# Reading an antibody interface on a DUF4326 protein

The target is a DUF4326 domain-containing protein from Pseudomonadota: MPVRVQLRRSRGWRMPPDTVKVDRSTRWGNPFPAASAAARAEAVARFRAFVAAPGQADLREAIRRELRGRNLACWCPLDGPCHADELLRIANA

The starting binder is an antibody Fv: VH: QVQLVQSGAEVKKPGASVKVSCKAFGYTFTDYPIHWVRQAPGQGLEWVGWIIPGFDFTRYAQKFQGRVTMTRDTSISTAYMELSRLRSDDTAVYYCARTSGWFFDLDLAYWGQGTMVTVSS VL: DIQMTQSPSSVSASVGDRVTIACQASQSIYDQLNWYQQRPGKAPQLLIYKASTLQSGVPSRFSGSGSGTDFTLTINSLQPEDFATYYCQQGESQDLTFGGGTKLEIK

Computed backbone of the complex, before any changes:
């Protein structure tokens, strides 16, 4: 099953195969900013509402088409909220 | 059919601000981002930023951070770009553009006719 | 930001010629490369998206290729209306960037 991956800058870390970056440097980034860990939960909630909106069926289909079966990498800690979790859920539903 | 119609040419003095409008036709305005791109005379294309009209949410190129503000009025399907503290090197044609698909499709398929902004003393 | 480098900056060619324009990204953009044509005094027009897919209404003499960091636009059998400036643009980052442009002039 595809999983969320945490990006690392440490020496020797490498992105796993079949993994797509979805951080803010990519087109898959969460457009809603978060200045702190506390703000990240709100930014993720906004992202969830954005992609779930009734008018966004084409967006959800694009997510399924392009991200299905791929691990998704972001800087967010794995034990905290990340928009990558919502992307995984939509892509692999 | 999708059409973007921009406001007319502007002449401004250094230090002033300009606000360019972009009225959208032929689609649901709130469903697609509007990008702004400028082109100085004889120069290439330079991305300024985008707005998501449905969420009133923006992203600006680093070069324009602090000087540009993008807004919209969803009741009249119109996006705006305001650039402040104008300098002579802000003289350019300013275009609005819309993506072909949804947010994660970043190809600019539809363009306004452009608005010439001239900054001179 | 992802830097986009186009070459050449200009090219002179004749009707009927084949022209190739190169675009290089400072990091991998996968297939997220778009090409635009801008005729003098006009807004840019999308020609090609996702490196190789022709926009509706674009003549088949235009083609795009490449992936990763290196991309090309090819125009087979130039027509008079093809004398314009061409721009590449990456769509991998939400901070869009354009190449510097290639001016195609009649010889």
């Amino acid at each position: 099953m595809p999983v969320r991956v945490q990006l690392r800058r440490s020496r020797g870390w490498r992105m796993p195969p079949d993994t797509v970056k979805v951080d803010r440097s990519t087109r898959w980034g969460n457009p809603f900013p978060a200045a702190s860990a506390a703000a990240r939960a709100e930014a993720v909630a906004r992202f969830r509402a954005f992609v779930a909106a009734p008018g966004q069926a084409d967006l959800r289909e694009a997510i399924r088409r392009e991200l299905r079966g791929r691990n998704l990498a972001c800087w967010c800690p794995l034990d905290g909220p990340c928009h990558a979790d919502e992307l995984l859920r939509i892509a692999n539903a | 059919q999708v059409q973007l119609v921009q406001s007319g040419a502007e002449v401004k003095k250094p230090g002033a601000s300009v606000k360019v409008s972009c009225k959208a036709f032929g689609y649901t305005f709130t469903d697609y981002p509007i990008h702004w791109v400028r082109q100085a005379p004889g120069q290439g294309l330079e991305w300024v930023g985008w707005i998501i009209p449905g969420f009133d949410f923006t992203r600006y190129a680093q070069k324009f951070q602090g000087r540009v503000t993008m807004t919209r009025d969803t009741s009249i399907s119109t996006a705006y770009m305001e650039l402040s503290r104008l300098r002579s090197d802000d003289t350019a044609v300013y275009y609005c553009a819309r993506t072909s698909g949804w947010f994660f499709d970043l190809d600019l398929a539809y363009w306004g006719q452009g608005t010439m902004v001239t900054v001179s003393s | 930001d992802i830097q986009m480098t186009q070459s050449p900056s200009s090219v002179s060619a004749s009707v009927g010629d084949r022209v190739t324009i190169a675009c290089q990204a400072s990091q991998s953009i996968y297939d997220q490369l778009n090409w635009y044509q801008q005729r003098p005094g006009k807004a840019p027009q999308l020609l090609i998206y996702k490196a190789s897919t022709l926009q509706s209404g674009v003549p088949s003499r235009f083609s795009g290729s490449g992936s990763g960091t290196d991309f090309t636009l090819t125009i087979n059998s130039l027509q008079p209306e093809d004398f314009a400036t061409y721009y590449c643009q990456q769509g991998e980052s939400q901070d869009l960037t354009f190449g510097g442009g290639t001016k195609l002039e009649i010889k």

The site combines a loop from Arg24 to Phe32 with helical residues including Phe47, Phe50, Leu59 and Glu66. Target residues carry no prefix, while H: and L: mark the binder's heavy and light chains, each numbered sequentially.

All structures and binding outcomes here are predictions, with no experimental data behind them. Each variant is compared with the template, the best design so far.

## 1. L:p.Lys50Arg/L:p.Ser93Val

What does this pair do to predicted affinity? It reduces it sharply. In the template, L:Lys50 forms a salt bridge with Glu66, and L:Ser93 grazes Ser25 through Arg27. The variant has no reliable pose, so neither substitution can be singled out.

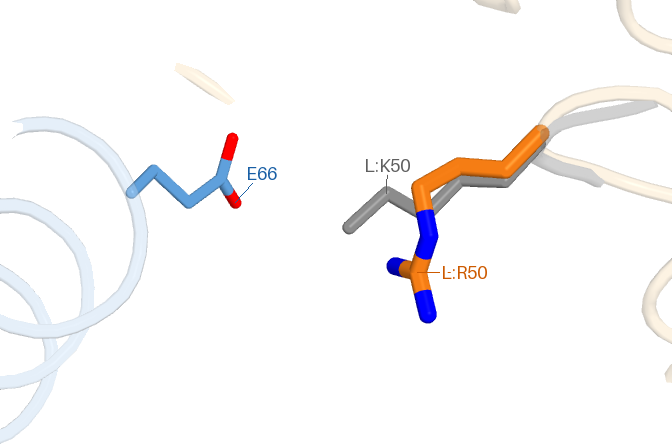
L:p.Lys50Arg near Glu66, overlaid on the template's pose, with the old side chain gray, the new one orange and the target blue. Here and below, any dashes link polar atoms that lie close in one sampled model; a bond that most other predictions lack is treated as absent in the text.

## 2. H:p.Arg59Pro/H:p.Phe103Tyr/L:p.Ser93Leu

Is this trio harmful or helpful to the modelled complex? Harmful. Beforehand, H:Arg59 sits near the similarly charged Arg24, H:Phe103 rests against Pro31 and Phe50, and L:Ser93 makes little contact. Proline might distort the backbone, but the variant's placement is too uncertain to tell.

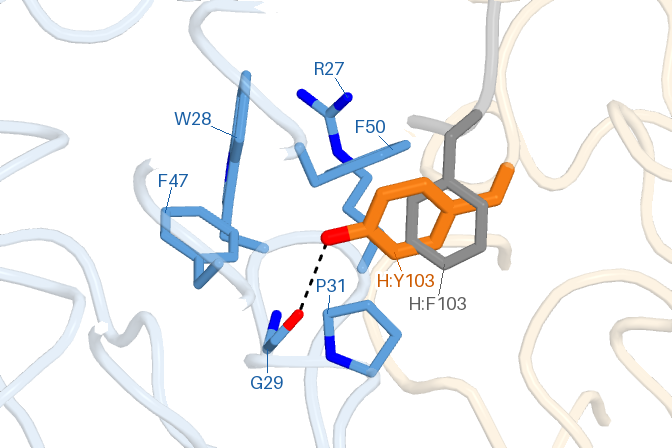
H:p.Phe103Tyr with Gly29, Pro31 and Phe50.

## 3. H:p.Phe55Val/H:p.Phe57Asp

Could these substitutions boost binding? No, predicted binding falls steeply. H:Phe55 lies against Phe50 and H:Phe57 against Phe32, and no dependable pose emerges without them. Trading two rings for a small side chain and a charge probably suits this hydrophobic patch poorly.

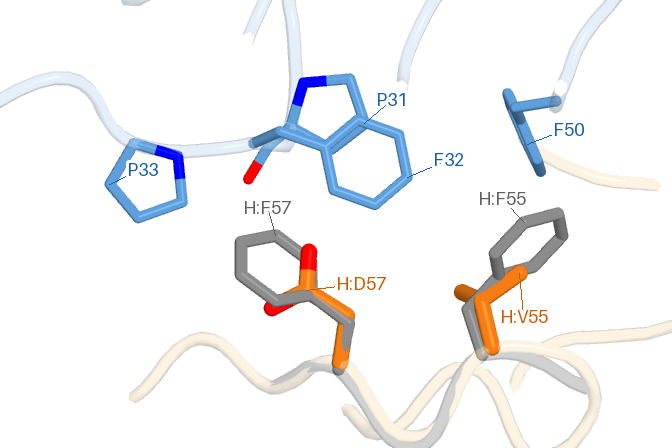
H:p.Phe55Val/H:p.Phe57Asp overlaid on the template's pose, beside Phe32 and Phe50.

## 4. L:p.Gly91Asp/L:p.Glu92Lys/L:p.Ser93Thr

Does this set reduce predicted binding? Yes, greatly. L:Glu92 holds Arg27 through a salt bridge and a hydrogen bond between backbones, while its two neighbours only brush the target. Charge reversal is a plausible cause, though the substitutions come together and the new pose is unresolved.

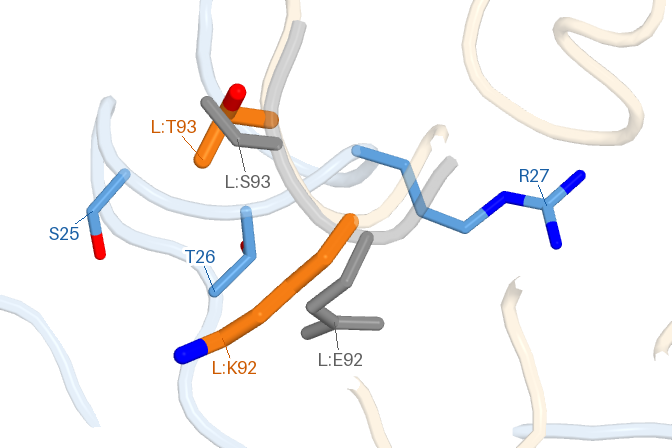
L:p.Glu92Lys/L:p.Ser93Thr beside Ser25, Thr26 and Arg27.

## 5. H:p.Phe104Ser

Might this variant be expected to bind more poorly? Yes, poorer binding is expected. H:Phe104 nestles among Arg27, Trp28, Phe47 and Leu59, and its backbone hydrogen-bonds to Arg27. Serine is presumably too small to fill that space, although there is no trustworthy pose to check.

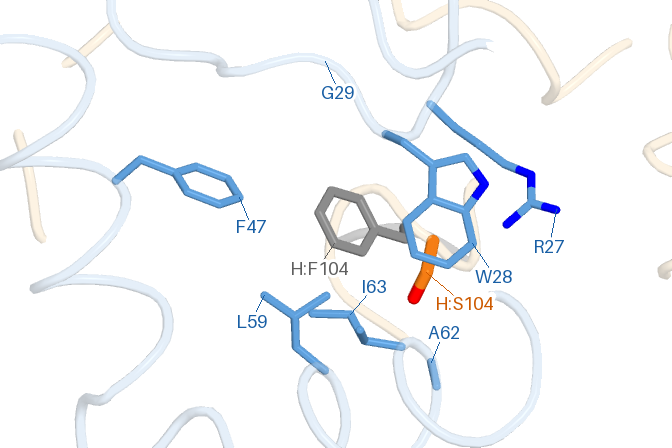
H:p.Phe104Ser among Arg27, Trp28, Phe47 and Leu59.

## 6. H:p.Phe57Leu/L:p.Gly91Arg

Is predicted binding gained or reduced with this pair? Gained, by a wide margin, and the variant becomes the template. H:Leu57 keeps the Phe32 contact and adds Pro31, suggesting a closer hydrophobic fit. L:Arg91 puts a positive charge near Arg27, which glycine hardly touched. Elsewhere, H:Trp102 gains Trp28 and H:Phe104 loses its hydrogen bond to Arg27. Neither substitution can claim the gain alone.

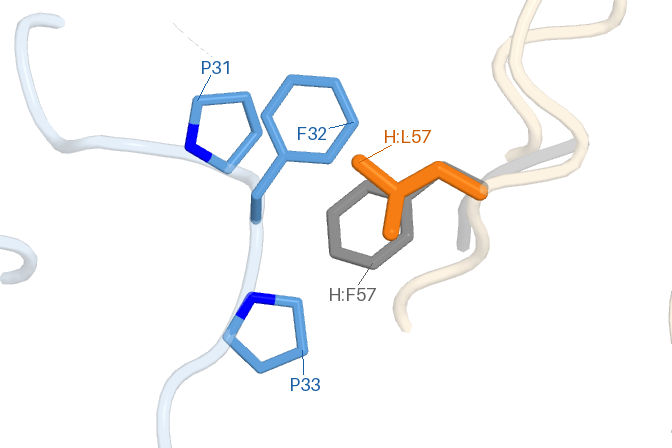
H:p.Phe57Leu beside Pro31, Phe32 and Pro33.

## 7. L:p.Arg91Leu

What does leucine here do to predicted affinity? It lowers it substantially. Removing the like charge beside Arg27 sounds attractive, but leucine scarcely reaches that residue. Meanwhile H:Asp31 loses Gly55 and Gln56, and H:Trp50 loses Pro31, so the effect may be indirect.

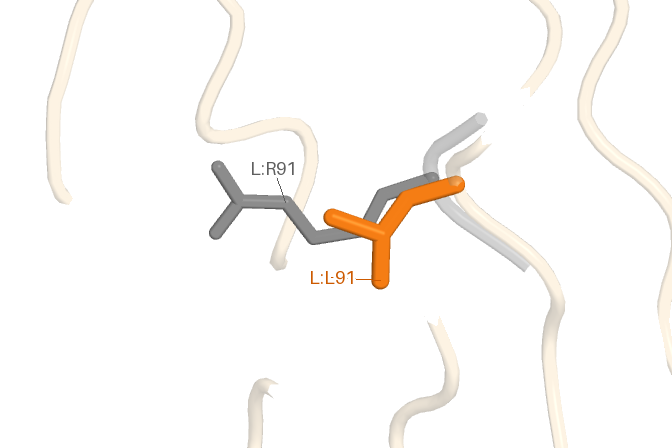
L:p.Arg91Leu, with no target residue close enough to draw.

## 8. H:p.Asp31Thr/H:p.Phe104Tyr/L:p.Gln94Thr

Do these three help or harm the modelled complex? They harm it badly, and the pose shifts. H:Thr31 gives up aspartate's contacts with Gly55 and Gln56. H:Tyr104 hydrogen-bonds to Glu66 but leaves Phe47, and L:Thr94 lacks glutamine's bonds to the Arg27 and Gly29 backbones. The new contacts apparently cannot repay the combined losses.

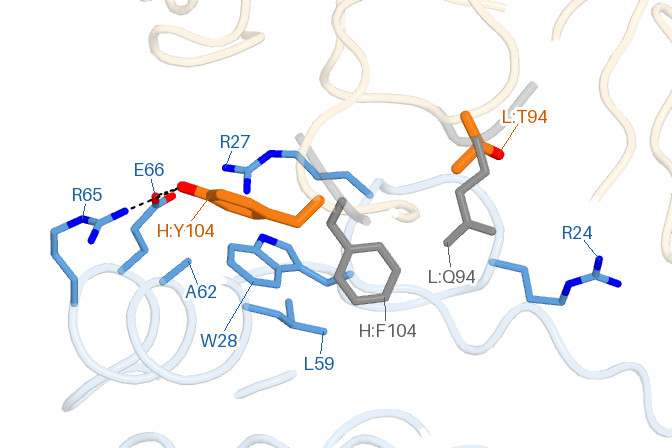
H:p.Phe104Tyr/L:p.Gln94Thr with Arg27, Trp28, Leu59 and Glu66.

## 9. H:p.Asp31Tyr

Could tyrosine here strengthen binding? No, much weaker binding is predicted. It still touches Gly55, but the hydrogen bond from this position's backbone to Gln56 disappears. The bulky ring may keep the backbone from settling into place.

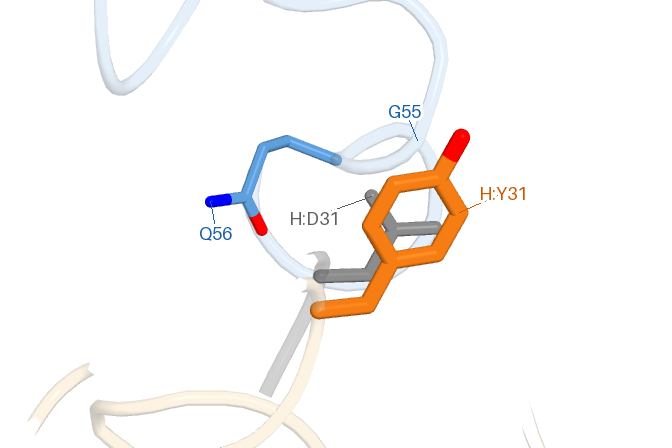
H:p.Asp31Tyr beside Gly55 and Gln56.

## 10. H:p.Phe55Leu

Does this substitution reduce computed binding? Yes. Leucine retains contact with Phe32 and Phe50, but its backbone no longer bonds to Arg46. H:Asp31 and H:Trp50 also lose contacts, while new hydrogen bonds reach Arg24 and Ser25. An aromatic ring seems to seat the heavy chain better.

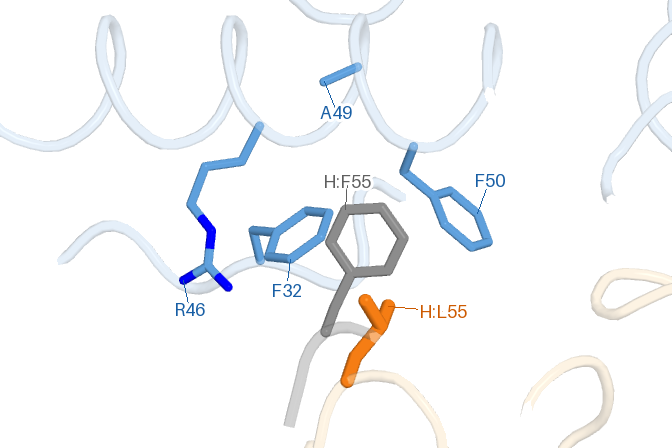
H:p.Phe55Leu with Phe32, Arg46 and Phe50.

## 11. L:p.Arg91Glu

Should we expect poorer binding with glutamate here? Yes, far poorer in the prediction. Despite replacing a like charge with an opposite one, it only skims Arg27. H:Asp31 loses Gly55 and Gln56, and H:Trp102 trades Trp28 for Gln56. Simple charge pairing does not explain this result.

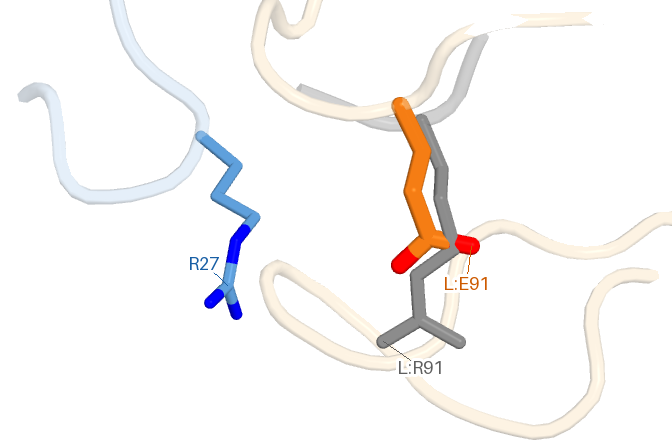
L:p.Arg91Glu near Arg27.

## 12. H:p.Asp31Asn/H:p.Trp102Ser/L:p.Arg91Gly

Is binding gained or reduced with this trio? A gain is predicted, and all three enter the template. H:Asn31 preserves the Gly55 and Gln56 contacts. H:Ser102 keeps Asp58 and Leu59 while releasing Trp28 and Ala62, and L:Gly91 removes the positive charge beside Arg27.

Nearby, H:Tyr32 bonds to Asp58, and H:Phe104 reaches Ile63 and swaps packing against Arg27 for a hydrogen bond, though L:Gln94 loses Gly29. Less crowding may help, but the individual contributions are unknown.

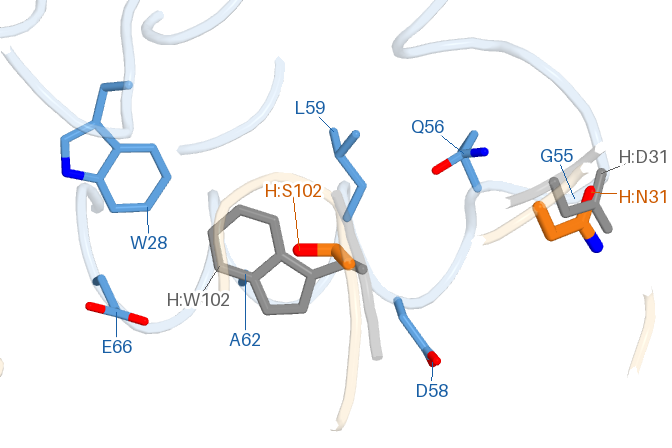
H:p.Asp31Asn/H:p.Trp102Ser with Trp28, Gly55, Gln56, Asp58 and Leu59.

## 13. H:p.Phe103Ser

What does serine here do to predicted affinity? It reduces it. The phenyl ring presses against Pro31 and Phe50, whereas serine only grazes Phe50 and Leu59. Lost hydrophobic contact probably outweighs the hydrogen bonds gained elsewhere, to Arg24 and Thr26.

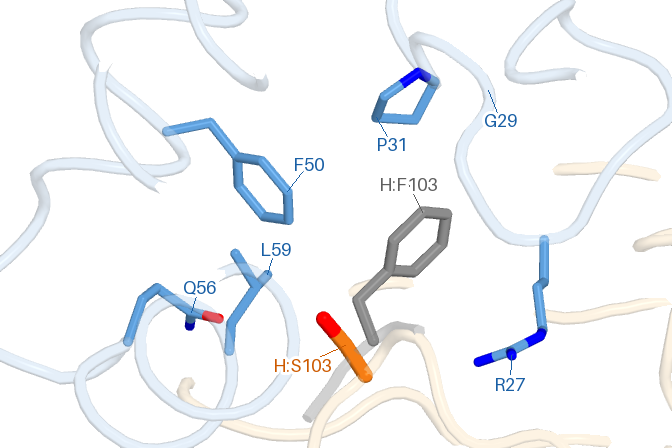
H:p.Phe103Ser with Pro31, Phe50 and Leu59.

## 14. L:p.Tyr30Asp

Is this substitution harmful or helpful to the modelled complex? Neither; it is roughly neutral, and the template stands. Neither side chain makes lasting contact with the target, which likely explains the tolerance.

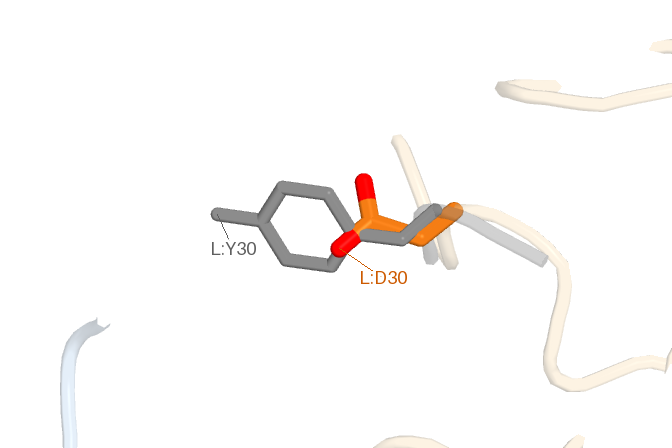
L:p.Tyr30Asp, with no target residue near enough to show.

## 15. H:p.Phe103Tyr

Could this substitution alone boost binding? Yes, a boost is predicted, and it joins the template. Tyrosine keeps the ring against Pro31 and Phe50 and adds a hydrogen bond to the Gly29 backbone, a likely source of the gain. H:Arg59 and L:Gln94 also gain bonds to the target's backbone, while H:Tyr32 loses Asp58 and H:Phe104 loses Phe47. Variant 2 carries the same substitution, so its loss probably reflects its companions or the earlier template.

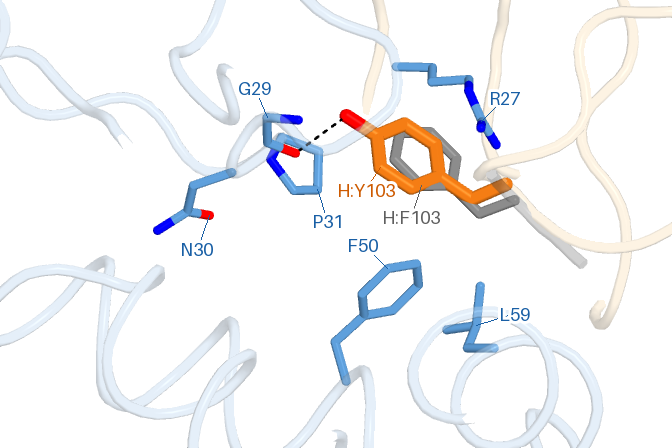
H:p.Phe103Tyr beside Gly29, Pro31 and Phe50.

## 16. H:p.Ser102Leu

Does leucine here reduce binding? No, predicted binding holds about level, and the template keeps serine. Both residues touch Asp58 and Leu59. Leucine also reaches Gln56, but the extra contact seems to buy little.

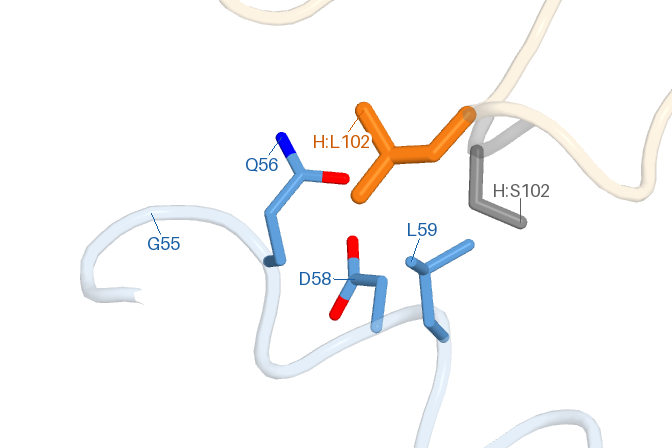
H:p.Ser102Leu with Gln56, Asp58 and Leu59.

## 17. H:p.Arg59Tyr/L:p.Gly91Glu

Might this pair bind more poorly? Yes, much poorer binding is expected. H:Tyr59 loses arginine's hydrogen bond to the Arg24 backbone. Unlike glycine, L:Glu91 forms a salt bridge with Arg27, but L:Glu92 loses its own, L:Gln32 loses its packing there, and Arg27 now lies near the positive L:Lys50. The new bridge may displace a better arrangement, though either substitution could be responsible.

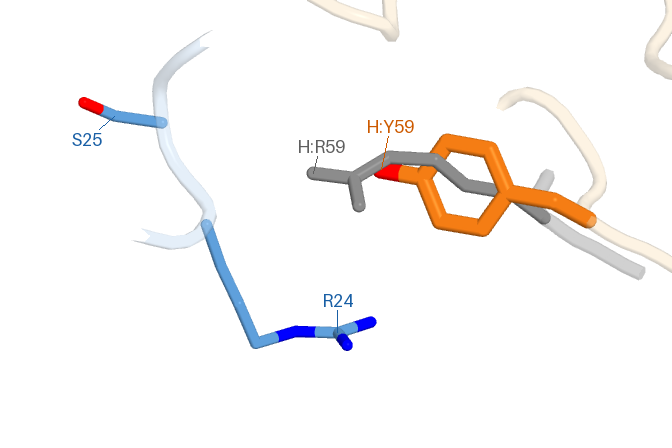
H:p.Arg59Tyr beside Arg24 and Ser25.

## The resulting design

Variant 15 is the best overall, with far better predicted binding than the start: VH: QVQLVQSGAEVKKPGASVKVSCKAFGYTFTNYPIHWVRQAPGQGLEWVGWIIPGFDLTRYAQKFQGRVTMTRDTSISTAYMELSRLRSDDTAVYYCARTSGSYFDLDLAYWGQGTMVTVSS VL: DIQMTQSPSSVSASVGDRVTIACQASQSIYDQLNWYQQRPGKAPQLLIYKASTLQSGVPSRFSGSGSGTDFTLTINSLQPEDFATYYCQQGESQDLTFGGGTKLEIK

It carries H:p.Asp31Asn/H:p.Phe57Leu/H:p.Trp102Ser/H:p.Phe103Tyr with the starting light chain, and its interface is modelled with confidence.

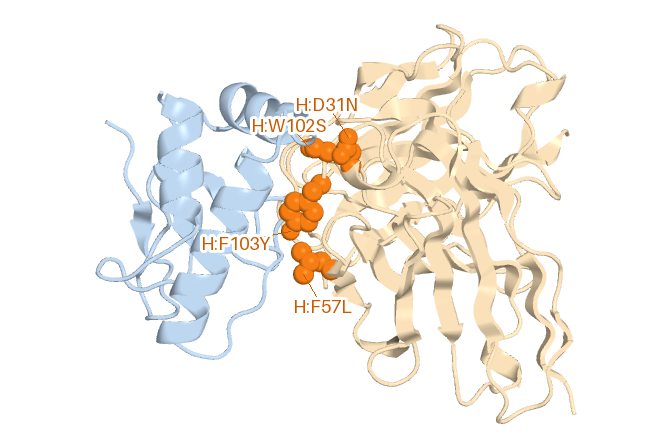
The whole final complex, with the target pale blue, the binder pale orange and side chains that differ from the start as orange spheres.

## What this target wants

The predictions favor a hydrophobic centre: H:Phe55 against Phe50, H:Leu57 against Pro31 and Phe32, and H:Phe104 among Trp28, Leu59 and Ile63. H:Tyr103 supplies both a ring and a hydrogen bond to Gly29.

Around that centre, they favor polar partners: acidic L:Glu92 for Arg27, basic L:Lys50 for Glu66, and L:Gln94 and H:Arg59 for the loop's backbone, although these are only varied in combination. Asparagine or aspartate at H:31 preserves the bond to Gln56. H:102 accepts serine or leucine, and L:30 tyrosine or aspartate.

They disfavor shrinking the aromatics at H:55, H:103 or H:104, placing tyrosine at H:31, or disturbing the L:Glu92 salt bridge. At L:91, glycine and arginine both appear in improved designs, while leucine and glutamate are best avoided, however inviting an acid beside Arg27 looks.